# Fitting an antibody to a helical face of ribonuclease VapC

How does a binder cover a hydrophobic patch while satisfying the charged groups beside it? This site on the bacterial ribonuclease VapC poses that problem: its helices present aromatic and aliphatic side chains close to acidic ones, with loops at the edge.

Target sequence: MILCDTNILIEFYRGRADVIETLSAVGVSGLAVSVITVGELYFGARDKREMKTLRENLSLLRQLPIDKEISRLHLELLEKYSLSHRLNIPDALIAATALHYSIPLYTLNVKDFHYISGLDLYK

Starting antibody Fv: VH: QVQLVQSGAEVKKPGASVKVSCKASGYTFTDDAMNWMRQAPGQGLEWMGWIWESLKLTTYADKFQGRVTFTLDTSISTAYMELSRLRSDDTAVYYCARRQNGEDLKYYWGQGTLVTVSS VL: DVVMTQSPLSLPVTLGQPASISCRSSQSLVFLFGITIFHWYLQKPGQSPQLLIYLASNRYSGVPDRFSGSGSGTDFTLKISRVEAEDVGVYYCMQINDGSSTFGQGTKLEIK

The two are predicted to dock like this:
């Protein structure tokens, strides 16, 4: 199972072929998203039709909630990396989710995550 | 550019195992899946599965499940495919293939390894 | 497993004439957001397979515009508007479903 960050889902939706090939090779059953990513995608929806499309398709993926341990982990990550690397809150929550489930994070923004100890990245 | 160099031809008896190597150069070895295919004489392509180290994933085609194993030795940039309990209909050319990581959908193929299974 | 069935398996064509190859899948190839995970490859004699059409209808970079792909769901077609000598080889349809791939049987295109 892999965790897709928000940027991956945006580029998939925009039709980026290499991202589409990667997600299709993994398959729906192997794809997860954080609820933070779901929230960011909903926030970006332009109208009710786009919101409905997002809801229906994202419901096919495993959506990982923010639990007590992920909440603790993201604060720890911010304490370690916010000043040194400018780690922000959404990225900290996504990274904490990947660490908590011990799954790779698929991201186009390797520079935003590569410094996080123990985090497996796919780019 | 990606280059994939495979091990040489092999002749095996039914019931034996074969291990084909695929040495990679010109890219980061673990960035994308290493696919394995075969092509029996006069037949079409058959996908055997892939191993994807950076994602910690391995998938075998149903036909080969239980007989094939994919492994990697990242220290020498080499992938391996091992097929056990060989039968005469396993006679084929075996290929490794992968994309270069990034935006290109082009696959790079090894030169192929002929495996002949005969008594 | 998804089964991919090509027709015809042998396709002799006169130079300059059109050609058409069909491929049917045993189940729908529609993925997230309605994207169809279906590709066409050409294996020229003595060469490795090369991508022609990806996601059912998109020509890969450098592929001549005489090649076109169409179809959705379970039925797909590759068309060549004018066959040239360099088009000789075996054409494969291929799909990816839930992490697994399958090829069609191949269609051998020959100049008659």
């Amino acid at each position: 199972m892999i965790l897709c960050d928000t940027n991956i889902l945006i580029e998939f939706y925009r039709g980026r072929a290499d991202v589409i090939e990667t997600l299709s090779a993994v398959g729906v059953s192997g794809l997860a998203v954080s609820v933070i990513t779901v929230g960011e995608l909903y926030f970006g929806a332009r109208d009710k039709r786009e919101m409905k499309t997002l809801r229906e398709n994202l419901s096919l993926l495993r959506q990982l909630p923010i639990d007590k341990e992920i909440s603790r982990l993201h604060l720890e990550l911010l304490e370690k990396y916010s000043l040194s690397h400018r780690l922000n809150i959404p990225d900290a929550l996504i990274a904490a989710t990947a660490l908590h489930y011990s799954i790779p994070l698929y991201t186009l923004n390797v520079k935003d995550f590569h410094y996080i100890s123990g985090l497996d990245l796919y780019k | 550019q990606v280059q994939l160099v495979q091990s040489g031809a092999e002749v095996k008896k039914p019931g034996a195992s074969v291990k084909v190597s695929c040495k990679a150069s010109g890219y980061t070895f673990t960035d994308d899946a290493m696919n394995w295919m075969r092509q029996a004489p006069g037949q079409g392509l058959e996908w055997m599965g892939w191993i994807w180290e950076s994602l910690k994933l391995t998938t075998y085609a149903d036909k080969f499940q239980g007989r094939v194993t994919f492994t990697l030795d990242t220290s020498i940039s080499t992938a391996y495919m091992e097929l056990s309990r060989l039968r005469s209909d396993d006679t084929a050319v075996y290929y490794c293939a992968r994309r270069q990581n990034g935006e290109d959908l082009k696959y790079y193929w090894g030169q192929g390894t002929l495996v002949t299974v005969s008594s | 497993d998804v089964v991919m069935t090509q027709s015809p398996l042998s396709l002799p064509v006169t130079l300059g004439q059109p050609a058409s190859i069909s491929c049917r899948s045993s189940q729908s190839l529609v993925f997230l957001f309605g994207i169809t995970i279906f590709h066409w490859y050409l294996q020229k004699p003595g060469q490795s397979p090369q991508l022609l059409i990806y996601l059912a209808s998109n020509r890969y970079s450098g592929v001549p515009d005489r090649f076109s792909g169409s179809g959705s769901g379970t039925d797909f077609t590759l068309k060549i508007s004018r066959v040239e000598a360099e088009d000789v080889g075996v054409y494969y349809c291929m799909q990816i479903n839930d992490g697994s791939s399958t090829f069609g049987q191949g269609t051998k295109l020959e100049i008659k």

Every structure and binding outcome here is predicted, and none is measured. Binder residues carry HC (heavy chain) or LC (light chain), while unprefixed residues belong to the target. Numbering runs sequentially along each chain, without an antibody scheme. Each variant is made from the best design so far, the incumbent, and compared with it.

## 1. LC F33G + LC G99T

Is this version a better binder than the starting design? No, it is predicted to be far poorer and is discarded.

LC F33 lies against F12, Y13, T53, L54 and N57, and glycine removes its ring. Threonine adds bulk where the LC G99 backbone hydrogen-bonds to A25. Either could hurt, but the variant cannot be placed reliably on the target.

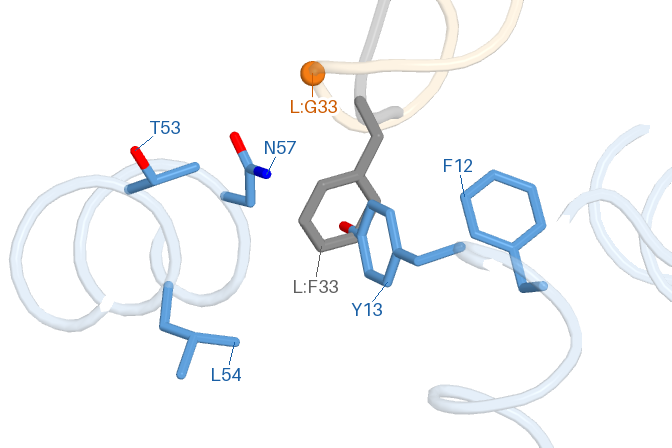
LC F33G beside F12, Y13 and N57, with the old side chain gray, the new orange and target residues blue. These views use one predicted model apiece and draw its polar contacts as dashes; the discussion ignores those that don't recur across predictions.

## 2. LC L32R + LC H39G

Is this pair a gain or a loss for binding? Seemingly a large loss, as modelled, so the incumbent stays.

LC L32 sits among F12, V28, L60 and L61, a nonpolar setting that probably suits charged arginine badly. LC H39 only grazes E21, though removing it might unsettle its loop. No dependable pose emerges to test either idea.

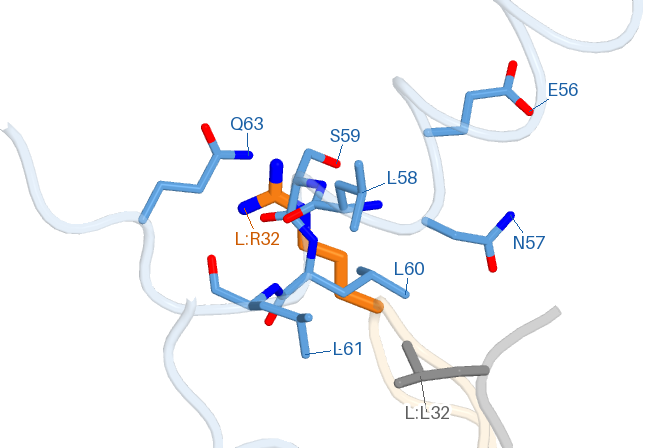
LC L32R laid onto the earlier design's pose, near N57, L60 and L61.

## 3. HC R99G + LC I35V

Do these changes improve complementarity? No, predicted binding worsens, and neither is kept.

Glycine gives up the hydrogen bond from HC R99 to T22 and most of its contact with E21. LC V35 still meets F12 but no longer reaches I20. The missing arginine is a plausible cause, though it is not tested alone.

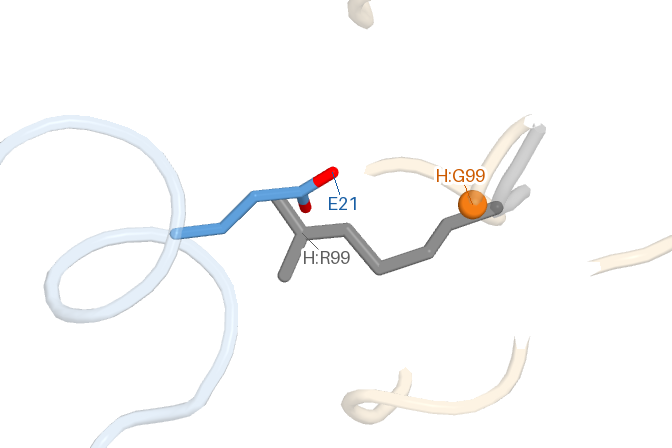
HC R99G near E21, with the old binder laid onto the new pose.

## 4. HC E103K + LC I96N

Would this pair compromise the binder's hold? Probably not: the computed hold is about the same, and the incumbent remains.

Reversing the charge of HC E103 removes a salt bridge to R16. LC N96 trades packing against S24 for hydrogen bonds with E21 and, through backbone, S24. The new bonds may offset the loss, or the bridge may contribute little.

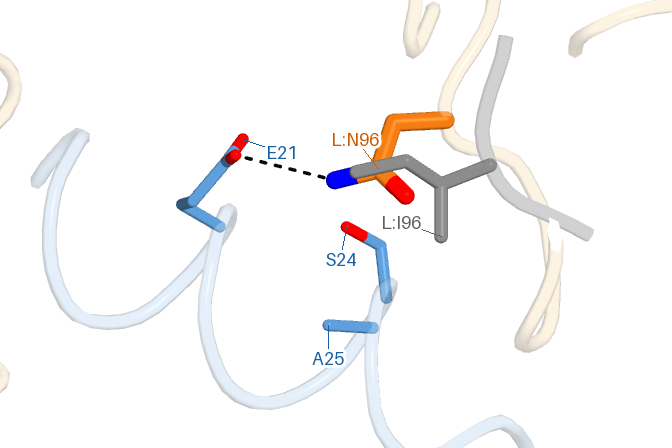
LC I96N beside E21, S24 and A25.

## 5. HC L57M + HC D104A + HC L105G

After these changes, how well does the antibody bind? Far better, by prediction, and this variant becomes the incumbent.

HC D104 has no consistent target contact, whereas alanine rests against A17 and E21. HC L105 covers A17, D18 and E21, while glycine instead makes a backbone hydrogen bond to E21. Shedding bulk and negative charge plausibly lets this loop settle against the acidic helix.

HC M57 meets G30 where leucine meets V26, and nearby HC L55 exchanges Y122 for V26 and a backbone bond to M1. No single change can take the credit.

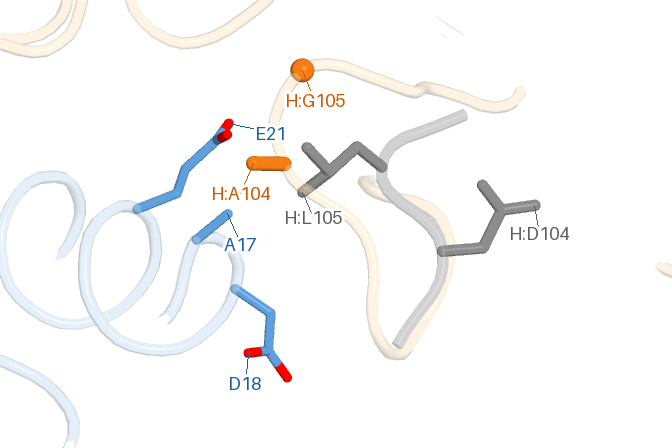
HC L105G + HC D104A near A17, D18 and E21, with the old binder laid onto the new pose.

## 6. LC L32T + LC Y54W

Does this variant show enhanced affinity? No, predicted affinity is greatly diminished, and the variant is dropped.

Smaller, more polar LC T32 keeps L60 but loses F12, V28 and L61, and its aromatic neighbours also shed contacts. LC W54 touches A17 just as tyrosine does, so poorer coverage of the hydrophobic patch is the likelier explanation.

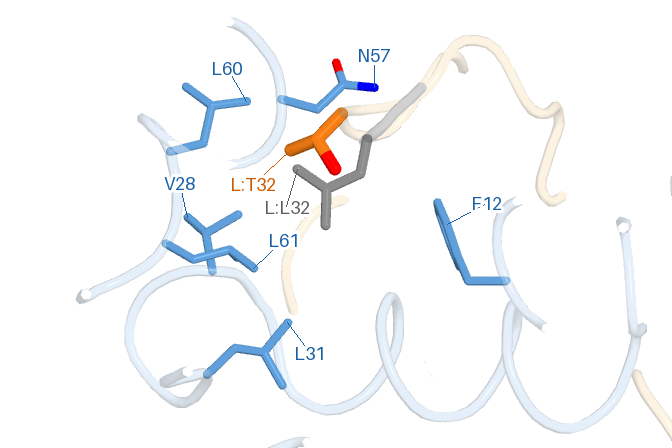
LC L32T among F12, V28, L60 and L61.

## 7. LC F31H + LC I37Q

Is this version a better binder than the incumbent? No, it is modelled as far poorer and is set aside.

LC F31 spans F12, L23, S24, G27 and V28, while LC I37 meets I20 and S24. Burying polar replacements on this largely nonpolar surface is probably costly, although the new pose is too uncertain to interpret.

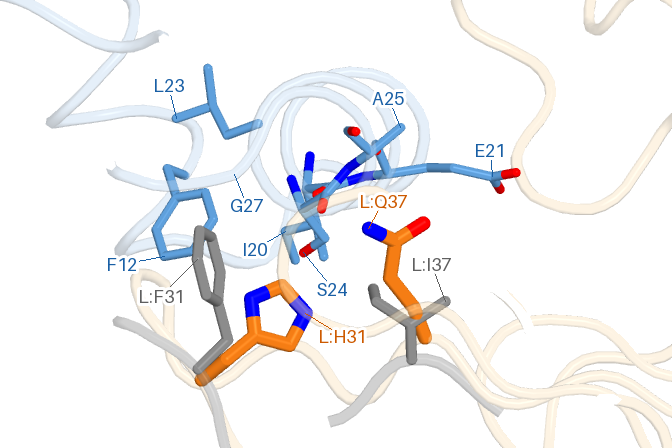
LC F31H + LC I37Q laid onto the earlier design's pose, near F12, I20, L23 and S24.

## 8. HC R99I + HC G102R + LC D98K

Is this combination a gain or a loss? The prediction suggests a loss, so nothing carries forward.

Isoleucine retains contact with E21 but cannot reproduce the hydrogen bonds from HC R99 to T22 and the D18 backbone. LC K98 loses aspartate's bond to the V28 backbone, and HC R102 merely brushes D18. The lost polar bonds may explain the decline.

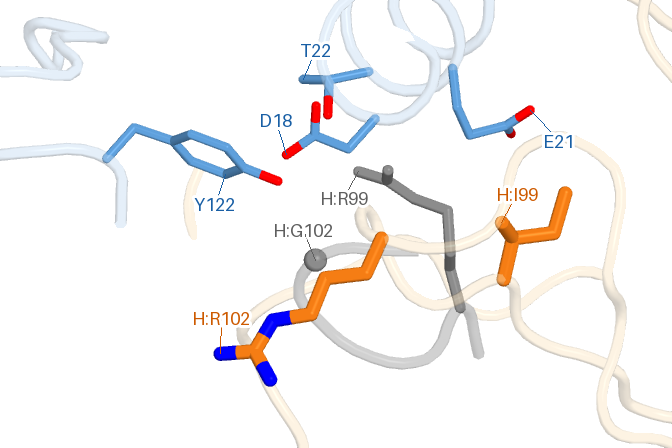
HC R99I + HC G102R near D18, E21 and T22.

## 9. LC F31L + LC F33S

Does this pair improve the fit at the interface? No, computed binding worsens, and the incumbent stands.

LC L31 keeps only S24 from the ring's broad footprint, and LC S33 just skims Y13 and N57. Between them, LC L32 loses V28 and L61. The loop seems to need large hydrophobic side chains working together around F12.

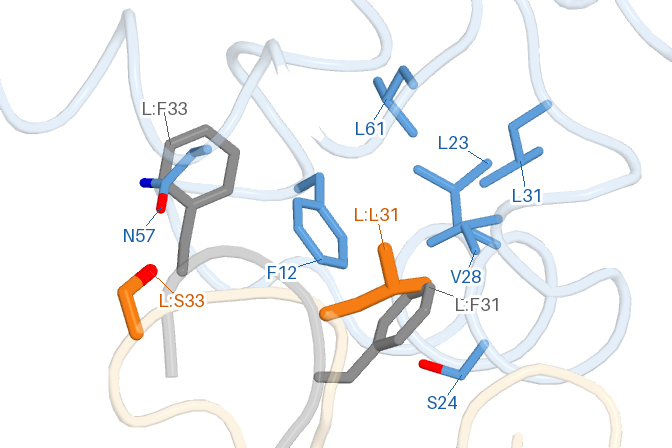
LC F31L + LC F33S near F12, S24, V28 and N57.

## 10. LC I37V + LC I96S

Would these changes loosen the hold? That is unlikely: it is predicted to stay about the same, and the incumbent is retained.

LC V37 keeps S24 and releases I20, which LC L55 picks up. LC S96 replaces packing against E21 and S24 with a backbone hydrogen bond to S24. Such compensation may make smaller residues tolerable here.

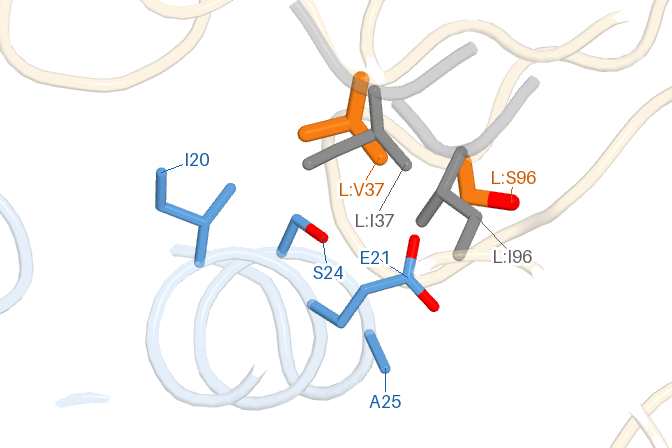
LC I96S + LC I37V beside I20, E21 and S24.

## 11. HC W52M + LC I96H

How well does the antibody bind with this pair? Much less well, according to the prediction, so both are dropped.

HC W52 stretches across A25, V26 and Y122, whereas methionine reaches only Y122. HC L55 also loses M1 and V26. LC H96 gives up E21 but contacts S24 and A25. Losing the broad indole ring is a likely cost, though histidine may contribute.

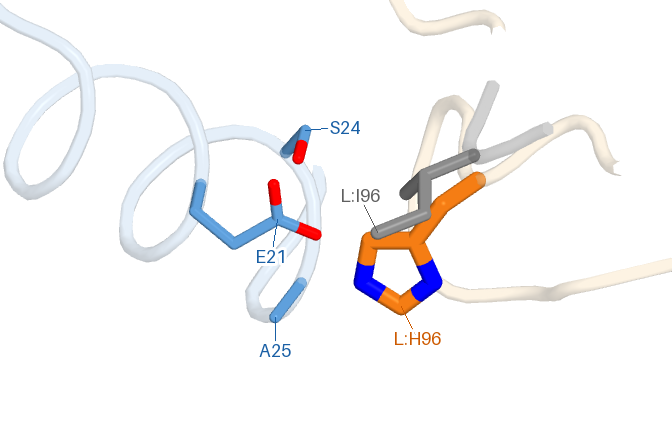
LC I96H beside E21, S24 and A25.

## 12. HC R99Q + HC G105K

Is affinity enhanced over the incumbent? No, computed affinity is diminished, and the pair is not kept.

HC K105 forms a salt bridge with E21 in place of glycine's backbone bond. However, HC Q99 loses arginine's contacts with D18, E21 and T22, and HC A104 leaves A17. The new bridge apparently cannot repay those losses.

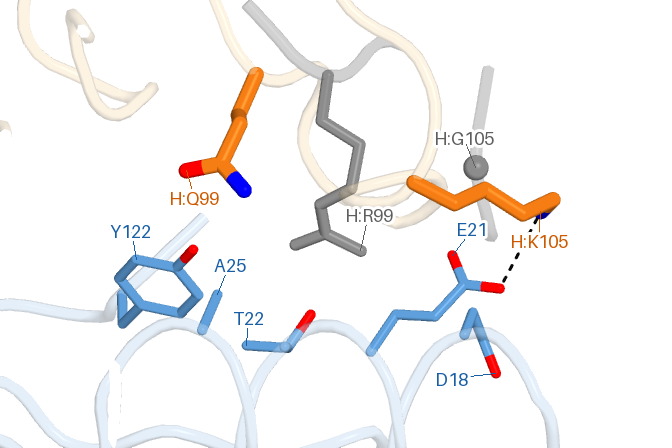
HC R99Q + HC G105K near D18, E21 and T22.

## 13. HC R99N + HC G105Y + LC L55F

Does this combination make a better binder? No, it makes a poorer one by prediction, and the incumbent stays.

HC N99 and HC Y105 both hydrogen-bond to E21, the tyrosine also bonds to S24, and LC F55 adds I20. Against that, arginine's bonds to D18 and T22 disappear, as do HC contacts with M1, V26 and G30. These losses may outweigh the additions.

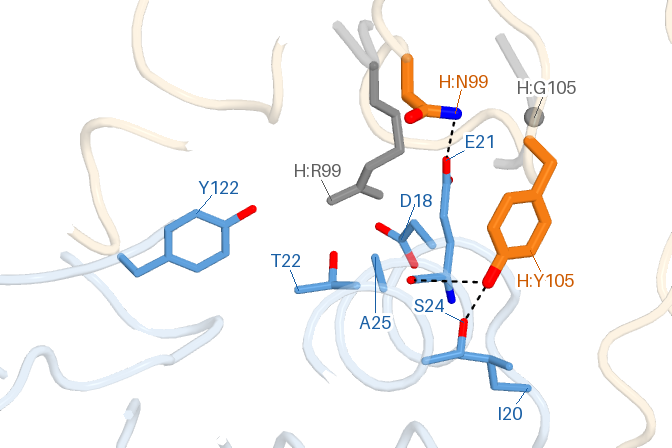
HC R99N + HC G105Y near D18, E21, T22 and S24.

## 14. HC D31T + HC R99Y + LC L32I

Does binding gain or lose here? It seems to lose in the model, and the changes are discarded.

HC T31 lacks the earlier backbone bond to Y122. HC Y99 leans on E21 without arginine's hydrogen bonds, and LC I32 keeps F12, L60 and L61 but misses V28. Each change gives something up, so the cost may be shared.

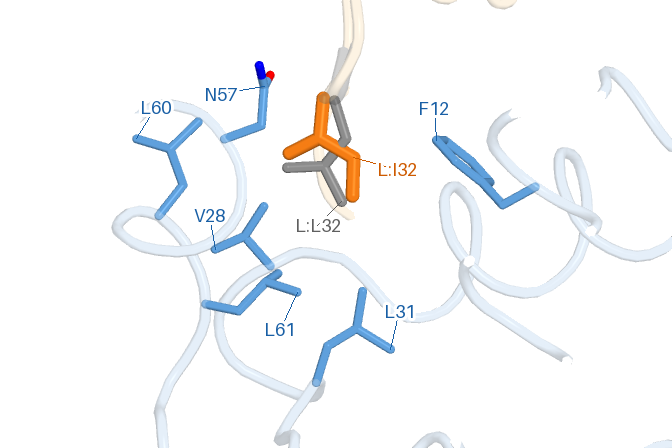
LC L32I among F12, V28, L60 and L61.

## 15. HC E103G + LC I35V

Do these changes improve complementarity? Yes, predicted binding improves, and this variant becomes the incumbent.

HC E103 now only grazes D18, and glycine lightly touches A17, D18 and E21. Removing a carboxylate near these acids may ease repulsion or crowding. LC V35 keeps both F12 and I20 this time, while LC F33 gains L58. The same valine appears in variant 3, so its own contribution remains unclear.

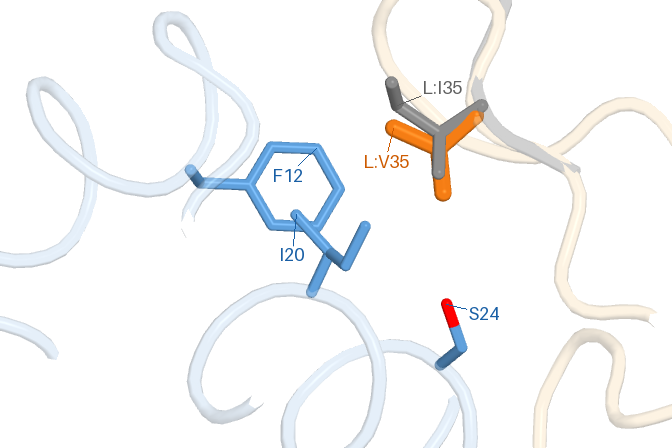
LC I35V beside F12, I20 and S24.

## 16. HC S54Y + HC G103H + LC H39R

Would this combination compromise the hold? Yes, it is predicted to weaken it greatly, and the incumbent remains.

HC Y54 adds packing against P104, D120 and Y122, along with hydrogen bonds. LC R39 turns a hydrogen bond with E21 into a salt bridge, while HC H103 finds no stable partner. Elsewhere, HC W50 loses its bond to A25, and packing lapses between HC L55 and Y122 and between HC R99 and T22. These mixed contacts do not explain so large a decline.

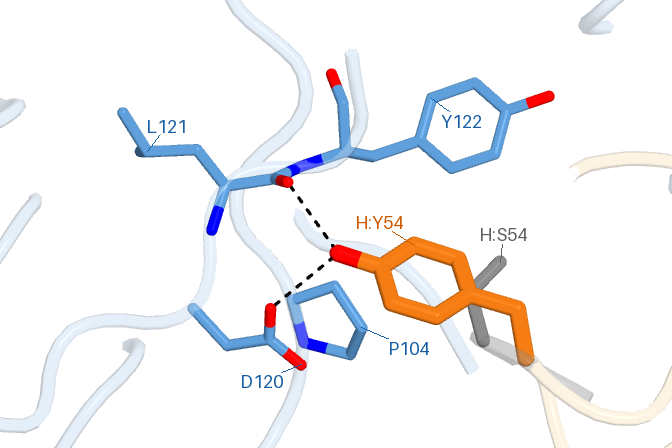
HC S54Y beside P104, D120, L121 and Y122.

## What this target wants

The best design carries HC L57M + HC E103G + HC D104A + HC L105G + LC I35V and is predicted to bind far better than the start.

Final sequence: VH: QVQLVQSGAEVKKPGASVKVSCKASGYTFTDDAMNWMRQAPGQGLEWMGWIWESLKMTTYADKFQGRVTFTLDTSISTAYMELSRLRSDDTAVYYCARRQNGGAGKYYWGQGTLVTVSS VL: DVVMTQSPLSLPVTLGQPASISCRSSQSLVFLFGVTIFHWYLQKPGQSPQLLIYLASNRYSGVPDRFSGSGSGTDFTLKISRVEAEDVGVYYCMQINDGSSTFGQGTKLEIK

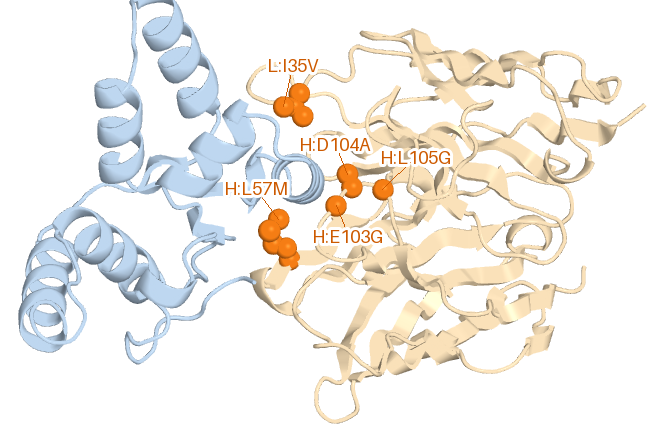
The final complex, with the target pale blue, the binder pale orange and side chains that differ from the start as orange spheres.

The predictions favor a hydrophobic LC loop over F12 and its neighbours, with aromatic LC F31 and LC F33 flanking aliphatic LC L32. They also favor the broad ring of HC W52 across A25, V26 and Y122.

Along the acidic helix, they favor HC R99, which pairs with E21 and hydrogen-bonds to T22, together with small, uncharged residues at HC positions 103 to 105. LC position 96 is more forgiving, accepting asparagine or serine.

Because changes always come in groups, these preferences are inferences. They argue against shrinking the hydrophobic anchors or making them polar, replacing HC R99, or returning bulk to HC position 105, even when the replacement offers a new hydrogen bond or salt bridge.